Designing a minibinder for an LppP/LprE family lipoprotein

The binder covers a surface of β-strands and adjoining loops on an LppP/LprE family lipoprotein from Rothia kristinae, where exposed hydrophobic side chains lie among polar and charged ones. The target sequence may represent just one domain of the protein.

Target: MTAQQALESALPQVPQFDDGERWAWDASTADTGGFSDCAQLSWITVGIQGATGSSPYQILLFHRGEFIGPATERAYGFAPRVQRIDDAAIQVTYRWAGRGETTAGASRTAVSVFRWNELRGAADRAGELPPT

Starting binder, 93 residues: SDAESLAALILAAKIYSESSGATNEQLADFIEALVERLKEIVGEDSEEARRLFAEMERLRDKLRRGSGESIKSIARQFQKAIRQLYEVYEAQQ

Predicted starting complex, target first:
């Protein structure tokens, strides 16, 4: 299974973010570099059509090529940094604008770690998420 | 709450201690980011908190120097230090 096939299969299953405006996940924005159809945990990052710097991004999670859902219920602004820890685990660093910061000057971060949990058949998350 | 944040960071460190694939630099950066956040939550007024932060920073420095100590061992020491920091936080409440 290729990353493009996995992305195309997963996108219809991802809830659209609707903050009073209509937009859709845009496959052309996707970063598929983290996908592996044999890893216990892999990911694809996707943005929206017409995205700006603070536009929402979602991380799509996969187990051995099968889509297991978005990383978080809500999408967060700014493209997250995703780093592989091992075959089953990734670190995600979210960015957010603190009080008094502009979009361009956003410097606050929140660090989460995700790990495939074989017993639950799902990814576990630990750490922080941006404030809502 | 600050207590929930601290518990979440402890769990994140635990996951790292169970993962032995990280590079030295990845774990060092993780420690640095968490220490920055932990200082915001716990503060540095307590002598014990300052000692624990110094220990965490020493672990980060070992990773960046390439001390030869295993990543798994360093991650476990970091996890232990955060748990001790949680006790300091609770004593301040």
């Amino acid at each position: 299974m290729t990353a493009q096939q996995a992305l195309e299969s997963a996108l219809p299953q991802v809830p659209q973010f609707d903050d009073g405006e209509r937009w859709a996940w845009d496959a052309s924005t996707a970063d598929t570099g983290g996908f592996s159809d044999c890893a216990q945990l892999s990911w694809i990052t996707v943005g929206i059509q017409g995205a700006t710097g603070s536009s929402p991004y979602q991380i799509l999670l996969f187990h051995r090529g099968e889509f297991i859902g978005p990383a978080t219920e809500r999408a967060y602004g700014f493209a997250p940094r995703v780093q592989r820890i091992d075959d089953a685990a990734i670190q995600v660093t979210y960015r957010w604008a603190g009080r008094g910061e502009t979009t361009a000057g956003a410097s606050r971060t929140a660090v989460s770690v995700f790990r495939w949990n074989e017993l639950r058949g799902a990814a576990d998350r630990a750490g922080e998420l941006p404030p809502t | 709450s600050d207590a929930e944040s601290l518990a979440a960071l402890i769990l994140a460190a635990k996951i790292y201690s169970e993962s032995s694939g990280a590079t030295n630099e990845q774990l060092a950066d993780f420690i640095e980011a968490l220490v920055e956040r932990l200082k915001e939550i716990v503060g540095e007024d307590s002598e014990e908190a300052r000692r624990l932060f110094a220990e965490m920073e020493r672990l980060r420095d070992k990773l960046r120097r390439g001390s030869g100590e295993s990543i798994k061992s360093i991650a476990r020491q970091f996890q232990k230090a955060i748990r001790q920091l949680y006790e300091v936080y609770e004593a301040q409440q």

The binder's first helix initially lies across target Val113, Arg115 and Ala126 to Glu128. The following loop runs past target Ile85 and Asp86, and the second helix reaches target Val111 and Arg108. However plausible they look, all structures and binding effects here are computed, not measured. Each mutant alters the binder and is compared with the running best, initially the starting design.

1. Tyrosine 16 to valine, with serine 46 to aspartate, is expected to hurt badly. Valine keeps tyrosine's hydrophobic contacts with target Ile85 and Val113 but cannot hydrogen-bond to Gln91. Despite some gains elsewhere, binder Phe30 leaves target Val111 and binder Glu40 loses its salt bridge to target Arg108. Loop position 46 makes no lasting contact either way, though that does not make its mutation harmless.

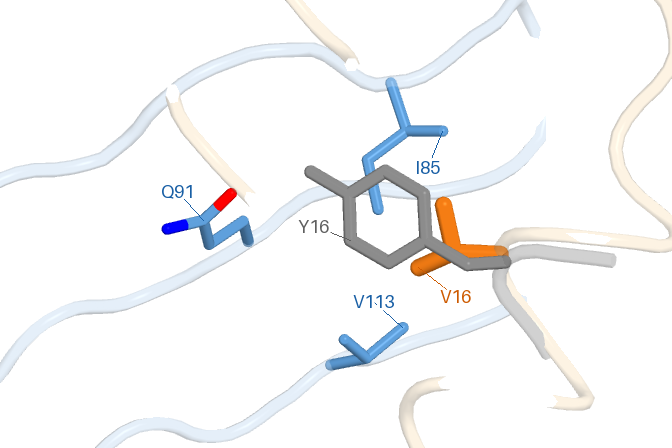
Tyrosine 16 to valine beside target Ile85, Gln91 and Val113, with the old side chain gray, the new one orange and target residues blue. In every panel, a dashed line is a polar contact in that particular model; the discussion ignores those that don't recur across predictions.

2. Combining tyrosine 16 to leucine with glutamine 26 to glutamate is also expected to hurt greatly. The binder cannot be placed reliably, so new contacts are unknown. Leucine lacks the hydroxyl for target Gln91, and glutamate cannot donate a hydrogen bond, as glutamine may have done to the backbone of target Arg84.

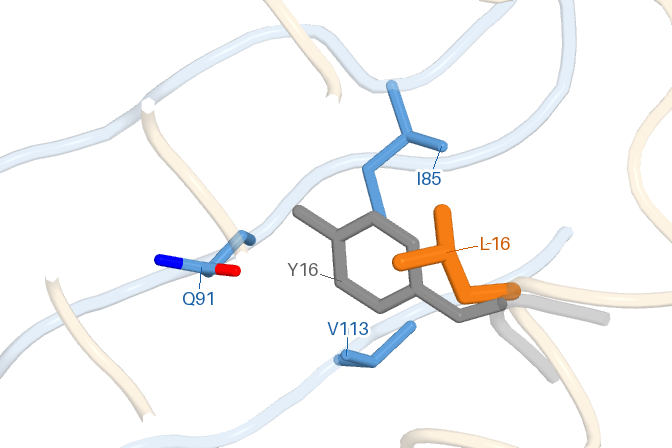
Tyrosine 16 to leucine, with target Ile85, Gln91 and Val113.

3. Serine 19 to glutamate plus glutamine 26 to tyrosine should hurt severely. The serine hydrogen-bonds to target Asp86 and Arg115, and the glutamine to the Arg84 backbone. The mutant's placement is uncertain, but glutamate might be repelled by Asp86, and a rigid ring may substitute poorly for glutamine.

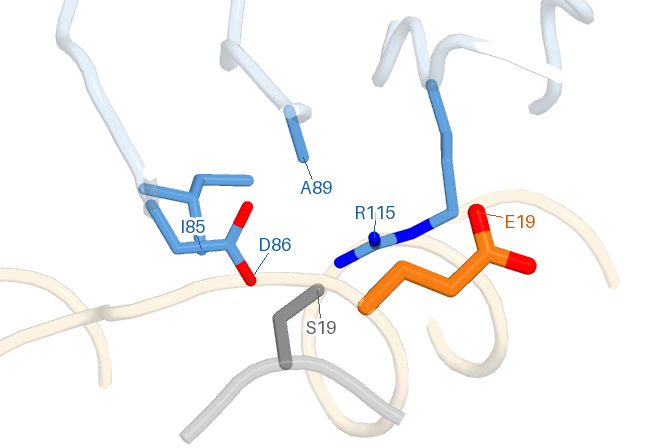
Serine 19 to glutamate, overlaid on the earlier pose, near target Asp86 and Arg115.

4. Heavy damage is expected from isoleucine 15 to glutamine with glutamate 40 to asparagine. The first puts a polar amide where isoleucine rests against target Val113 and Arg115, and the second removes the charge that pairs with target Arg108. Either could explain why no dependable binding mode emerges.

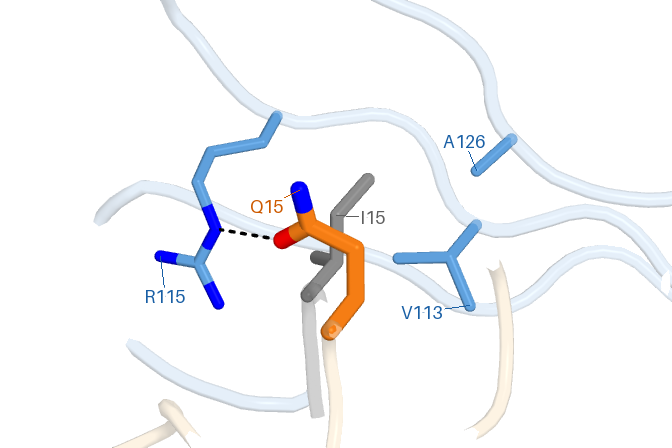
Isoleucine 15 to glutamine beside target Val113, Arg115 and Ala126.

5. Serine 19 to glycine, together with aspartate 45 to glutamate, is expected to hurt considerably. Glycine removes the hydroxyl serving target Asp86 and Arg115 and may loosen the loop. Binder Asp45 has no steady contact to lose, which casts suspicion on the glycine, although the mutant's pose is too uncertain to check.

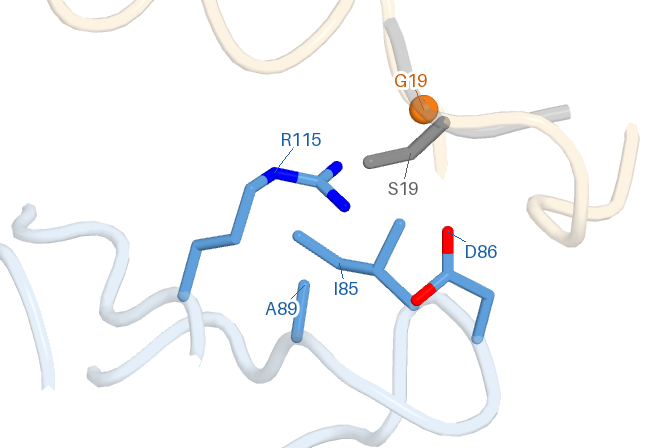
Serine 19 to glycine, with target Ile85, Asp86 and Arg115.

6. With leucine 9 to glycine and isoleucine 15 to leucine, the prediction is that binding is badly hurt. Glycine removes the side chain lying against target Glu128 and tends to weaken helices. Leucine stays hydrophobic but branches farther out than isoleucine, perhaps fitting target Val113 and Arg115 less well. No trustworthy pose separates these explanations.

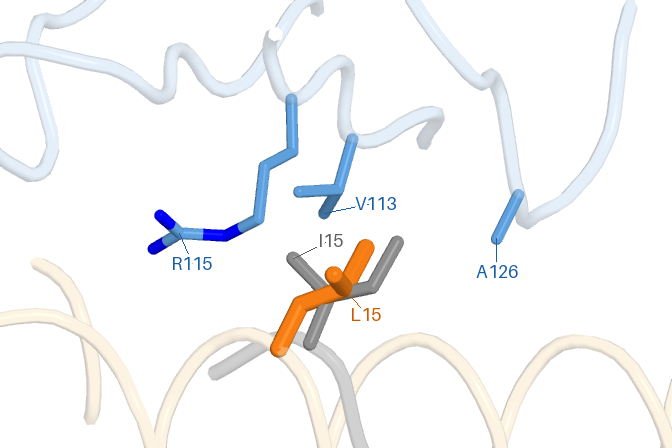
Isoleucine 15 to leucine, superimposed on the earlier pose, by target Val113 and Arg115.

7. Serine 19 to proline and arginine 37 to tryptophan are together expected to hurt a great deal. Proline cannot reproduce serine's hydrogen bonds to target Asp86 and Arg115, nor tryptophan the salt bridge to target Glu128. Removing polar links at both ends of the site plausibly explains why the binder finds no settled position.

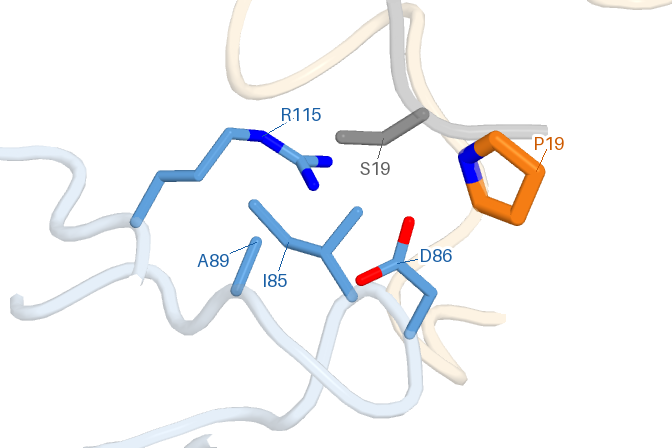
Serine 19 to proline, laid onto the earlier pose, near target Asp86 and Arg115.

8. Changing phenylalanine 30 to arginine and leucine 34 to asparagine is expected to hurt sharply. Both original side chains cover target Val111 from the second helix. The new arrangement is unresolved, but charged and polar groups would be costly to bury against a valine.

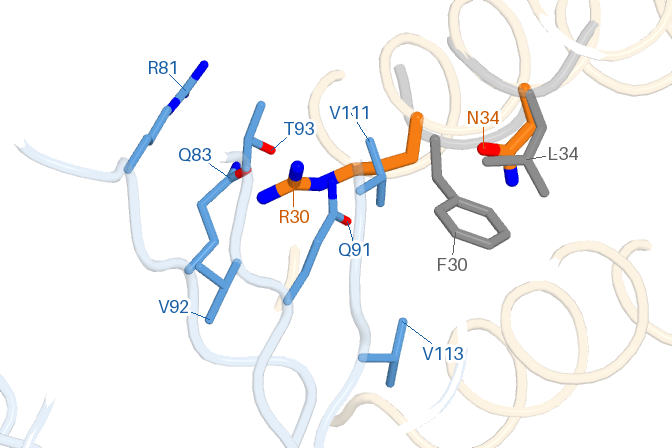
Phenylalanine 30 to arginine and leucine 34 to asparagine, overlaid on the earlier pose, around target Gln91, Val111 and Val113.

9. Tyrosine 16 to phenylalanine, paired with alanine 22 to isoleucine, is predicted to hurt substantially. The ring still meets target Ile85 and Val113 but loses the hydrogen bond to Gln91. Alanine's backbone hydrogen bond with Ile85 also goes, and the bulkier isoleucine only grazes that residue. New contacts, including binder Phe30 against target Gln91, apparently fail to compensate.

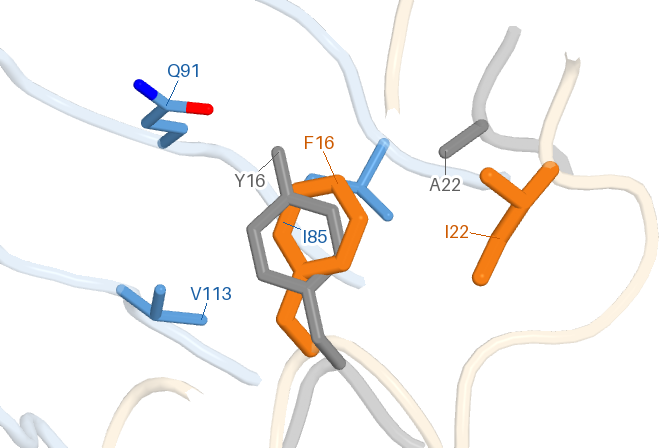
Tyrosine 16 to phenylalanine and alanine 22 to isoleucine, with target Ile85, Gln91 and Val113.

10. The mutant carrying isoleucine 15 to phenylalanine and phenylalanine 30 to tyrosine is expected to be badly hurt. Its docking is ambiguous. A ring may be too large for isoleucine's place against target Val113 and Arg115, while the added hydroxyl at 30 may lack a partner near target Val111.

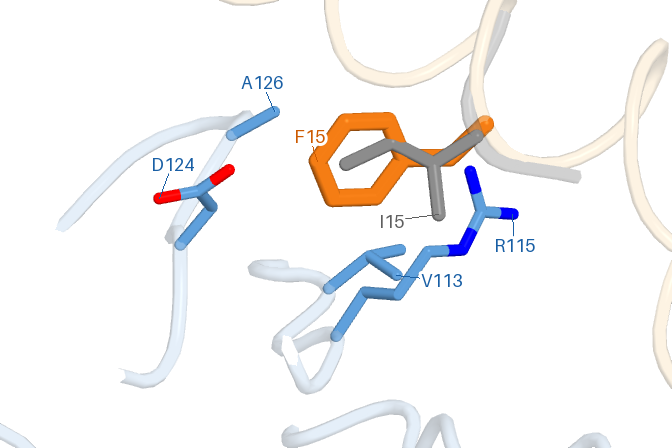
Isoleucine 15 to phenylalanine beside target Val113, Arg115 and Ala126.

11. Alanine 12 to tryptophan with phenylalanine 30 to leucine should hurt markedly. Alanine sits directly against target Ala126, so tryptophan could prise the helix away, while leucine offers less surface to target Val111. Without a credible pose, both explanations remain inferences.

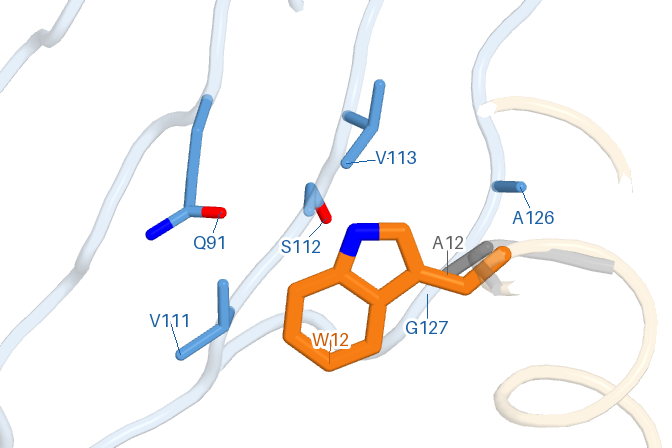
Alanine 12 to tryptophan among target Val111, Val113, Ala126 and Gly127.

12. Leucine 11 to lysine and isoleucine 15 to lysine are expected to hurt severely. The original residues give hydrophobic cover to target Ala126, Val113 and the stalk of Arg115. The modelled complex becomes unreliable, perhaps because the lysines bring positive charge to a greasy patch beside an arginine.

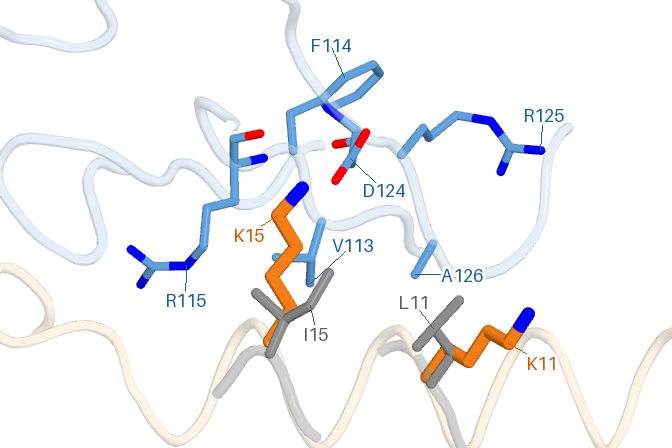
Leucine 11 to lysine and isoleucine 15 to lysine, placed on the earlier pose, near target Val113, Arg115 and Ala126.

13. Leucine 9 to valine plus glutamate 18 to arginine is expected to hurt greatly. Valine still touches target Glu128, and position 18 merely goes from brushing target Arg115 to having no persistent contact. These contacts hardly explain so large an effect, though repulsion between the arginines might contribute.

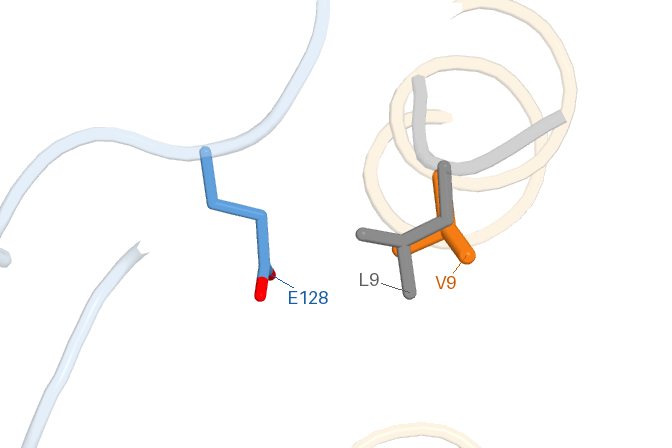
Leucine 9 to valine next to target Glu128.

14. Serine 5 to threonine, alongside tyrosine 16 to asparagine, is predicted to hurt heavily. Threonine retains a hydroxyl that could bond to target Glu128 as serine does. Asparagine is the more drastic change, giving up the hydrophobic surface that meets target Ile85 and Val113, but the poorly defined pose leaves the cause open.

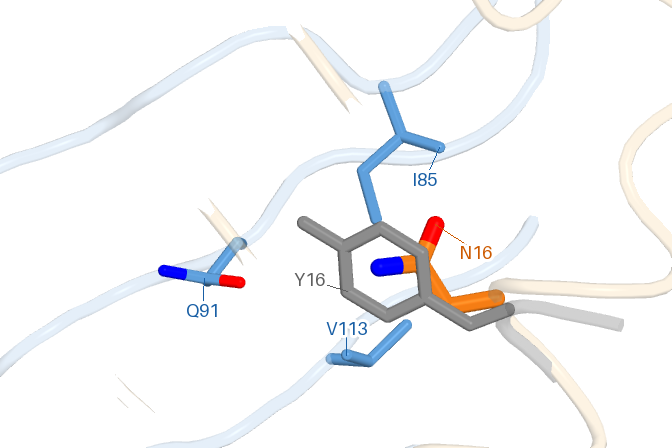
Tyrosine 16 to asparagine, with target Ile85, Gln91 and Val113.

15. Leucine 6 to phenylalanine with isoleucine 15 to valine is expected to help, and this mutant becomes the running best. Position 6 has no steady target contact before or after. Valine, still β-branched but shorter, keeps the contacts with target Val113 and Arg115. Binder Ala12 now reaches target Val113, binder Glu18 forms a salt bridge with target Arg115, and binder Gln26 leans on target Ile85. Binder Leu11 leaves target Ala126, and binder Ser19 loses its bond to Arg115. The smaller side chain may let the helix settle differently, but Phe6 could contribute through the binder's fold.

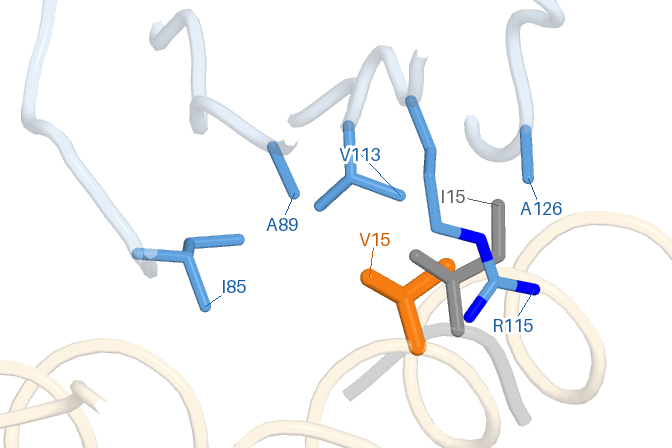
Isoleucine 15 to valine among target Ile85, Val113, Arg115 and Ala126.

16. On this new background, alanine 12 to glycine with tyrosine 16 to glutamine is expected to hurt badly. Glycine removes the methyl touching target Val113 and Ala126. Glutamine could in principle bond to target Gln91, but offers Ile85 less hydrophobic surface than tyrosine. No convincing pose is found.

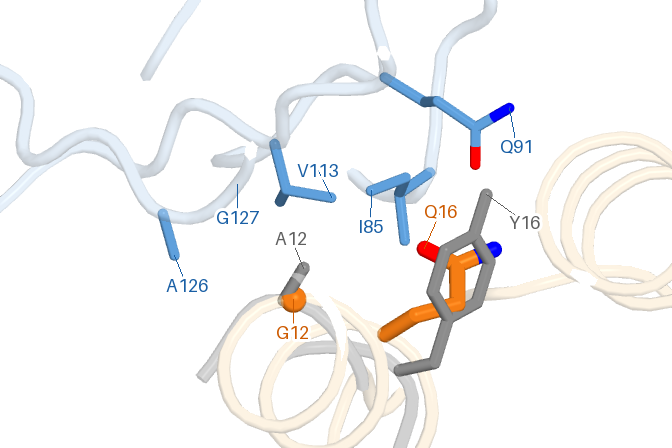
Alanine 12 to glycine and tyrosine 16 to glutamine, with target Ile85, Gln91, Val113 and Ala126.

17. Tyrosine 16 to valine, now with glutamine 26 to serine, is expected to help, and both mutations are kept. Valine contacts target Val113, giving up tyrosine's hold on Ile85 and Gln91. Serine still touches target Ile85 and hydrogen-bonds to its backbone instead of Arg84's. New hydrogen bonds join binder Ser19 to target Arg115, the backbone of binder Gly21 to target Asp86, and binder Asp29 to target Gln83. The Glu18 salt bridge goes, as do binder Ala12's contact with target Val113 and binder Ala8's backbone bond to target Gly127. The same valine was in mutant 1, so its value probably depends on context: shortening positions 15, 16 and 26 together may let the binder sit closer to the strands.

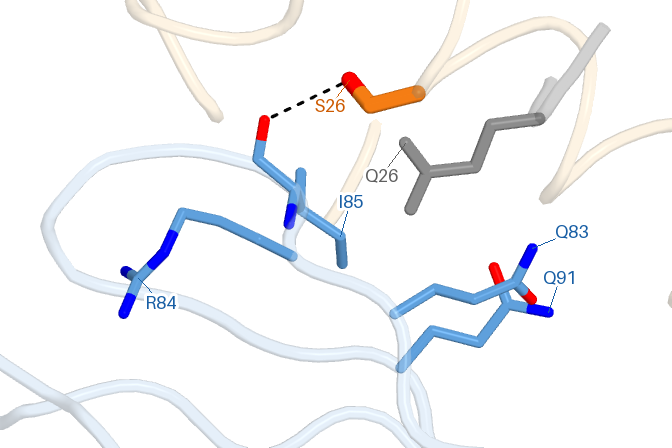
Glutamine 26 to serine beside target Gln83, Arg84, Ile85 and Gln91.

The best design overall is mutant 17, carrying Phe6, Val15, Val16 and Ser26. It is predicted to bind better than the start, with a confidently modelled interface.

Final binder: SDAESFAALILAAKVVSESSGATNESLADFIEALVERLKEIVGEDSEEARRLFAEMERLRDKLRRGSGESIKSIARQFQKAIRQLYEVYEAQQ

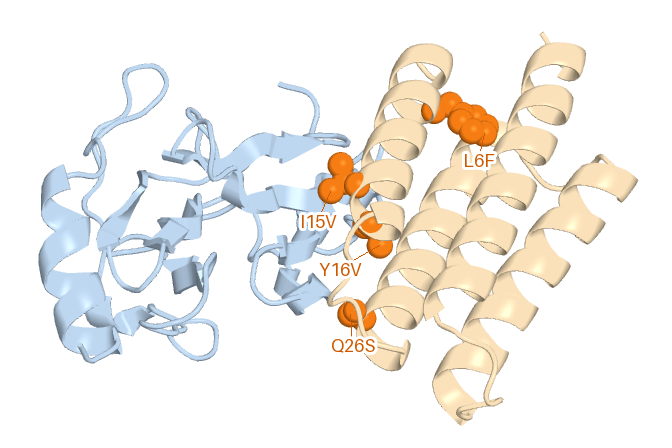
The final complex, with the target pale blue, the binder pale orange and side chains that differ from the start as orange spheres.

The predictions favor compact hydrophobic side chains over the middle of this site: alanine at binder position 12 against target Ala126, and valines at 15 and 16 over target Val113. Binder Phe30 adds an aromatic face against target Gln91 and Val113. Valine at 16 is favored only in company with Phe6, Val15 and Ser26.

Around the rim they favor polar partners. Binder Ser19, the Gly21 backbone, Ser26 and Asp29 hydrogen-bond to target Arg115, Asp86, the Ile85 backbone and Gln83, respectively. At the other end, binder Ser5, Leu9 and a positive Arg37 gather around target Glu128.

They argue against extra bulk at binder positions 12, 15 and 22, amides or charges in place of the hydrophobic residues at 15, 16 and 30, glycine in the first helix, and replacing Ser19. Every mutation was tested in a pair, so these preferences are inferred from combinations.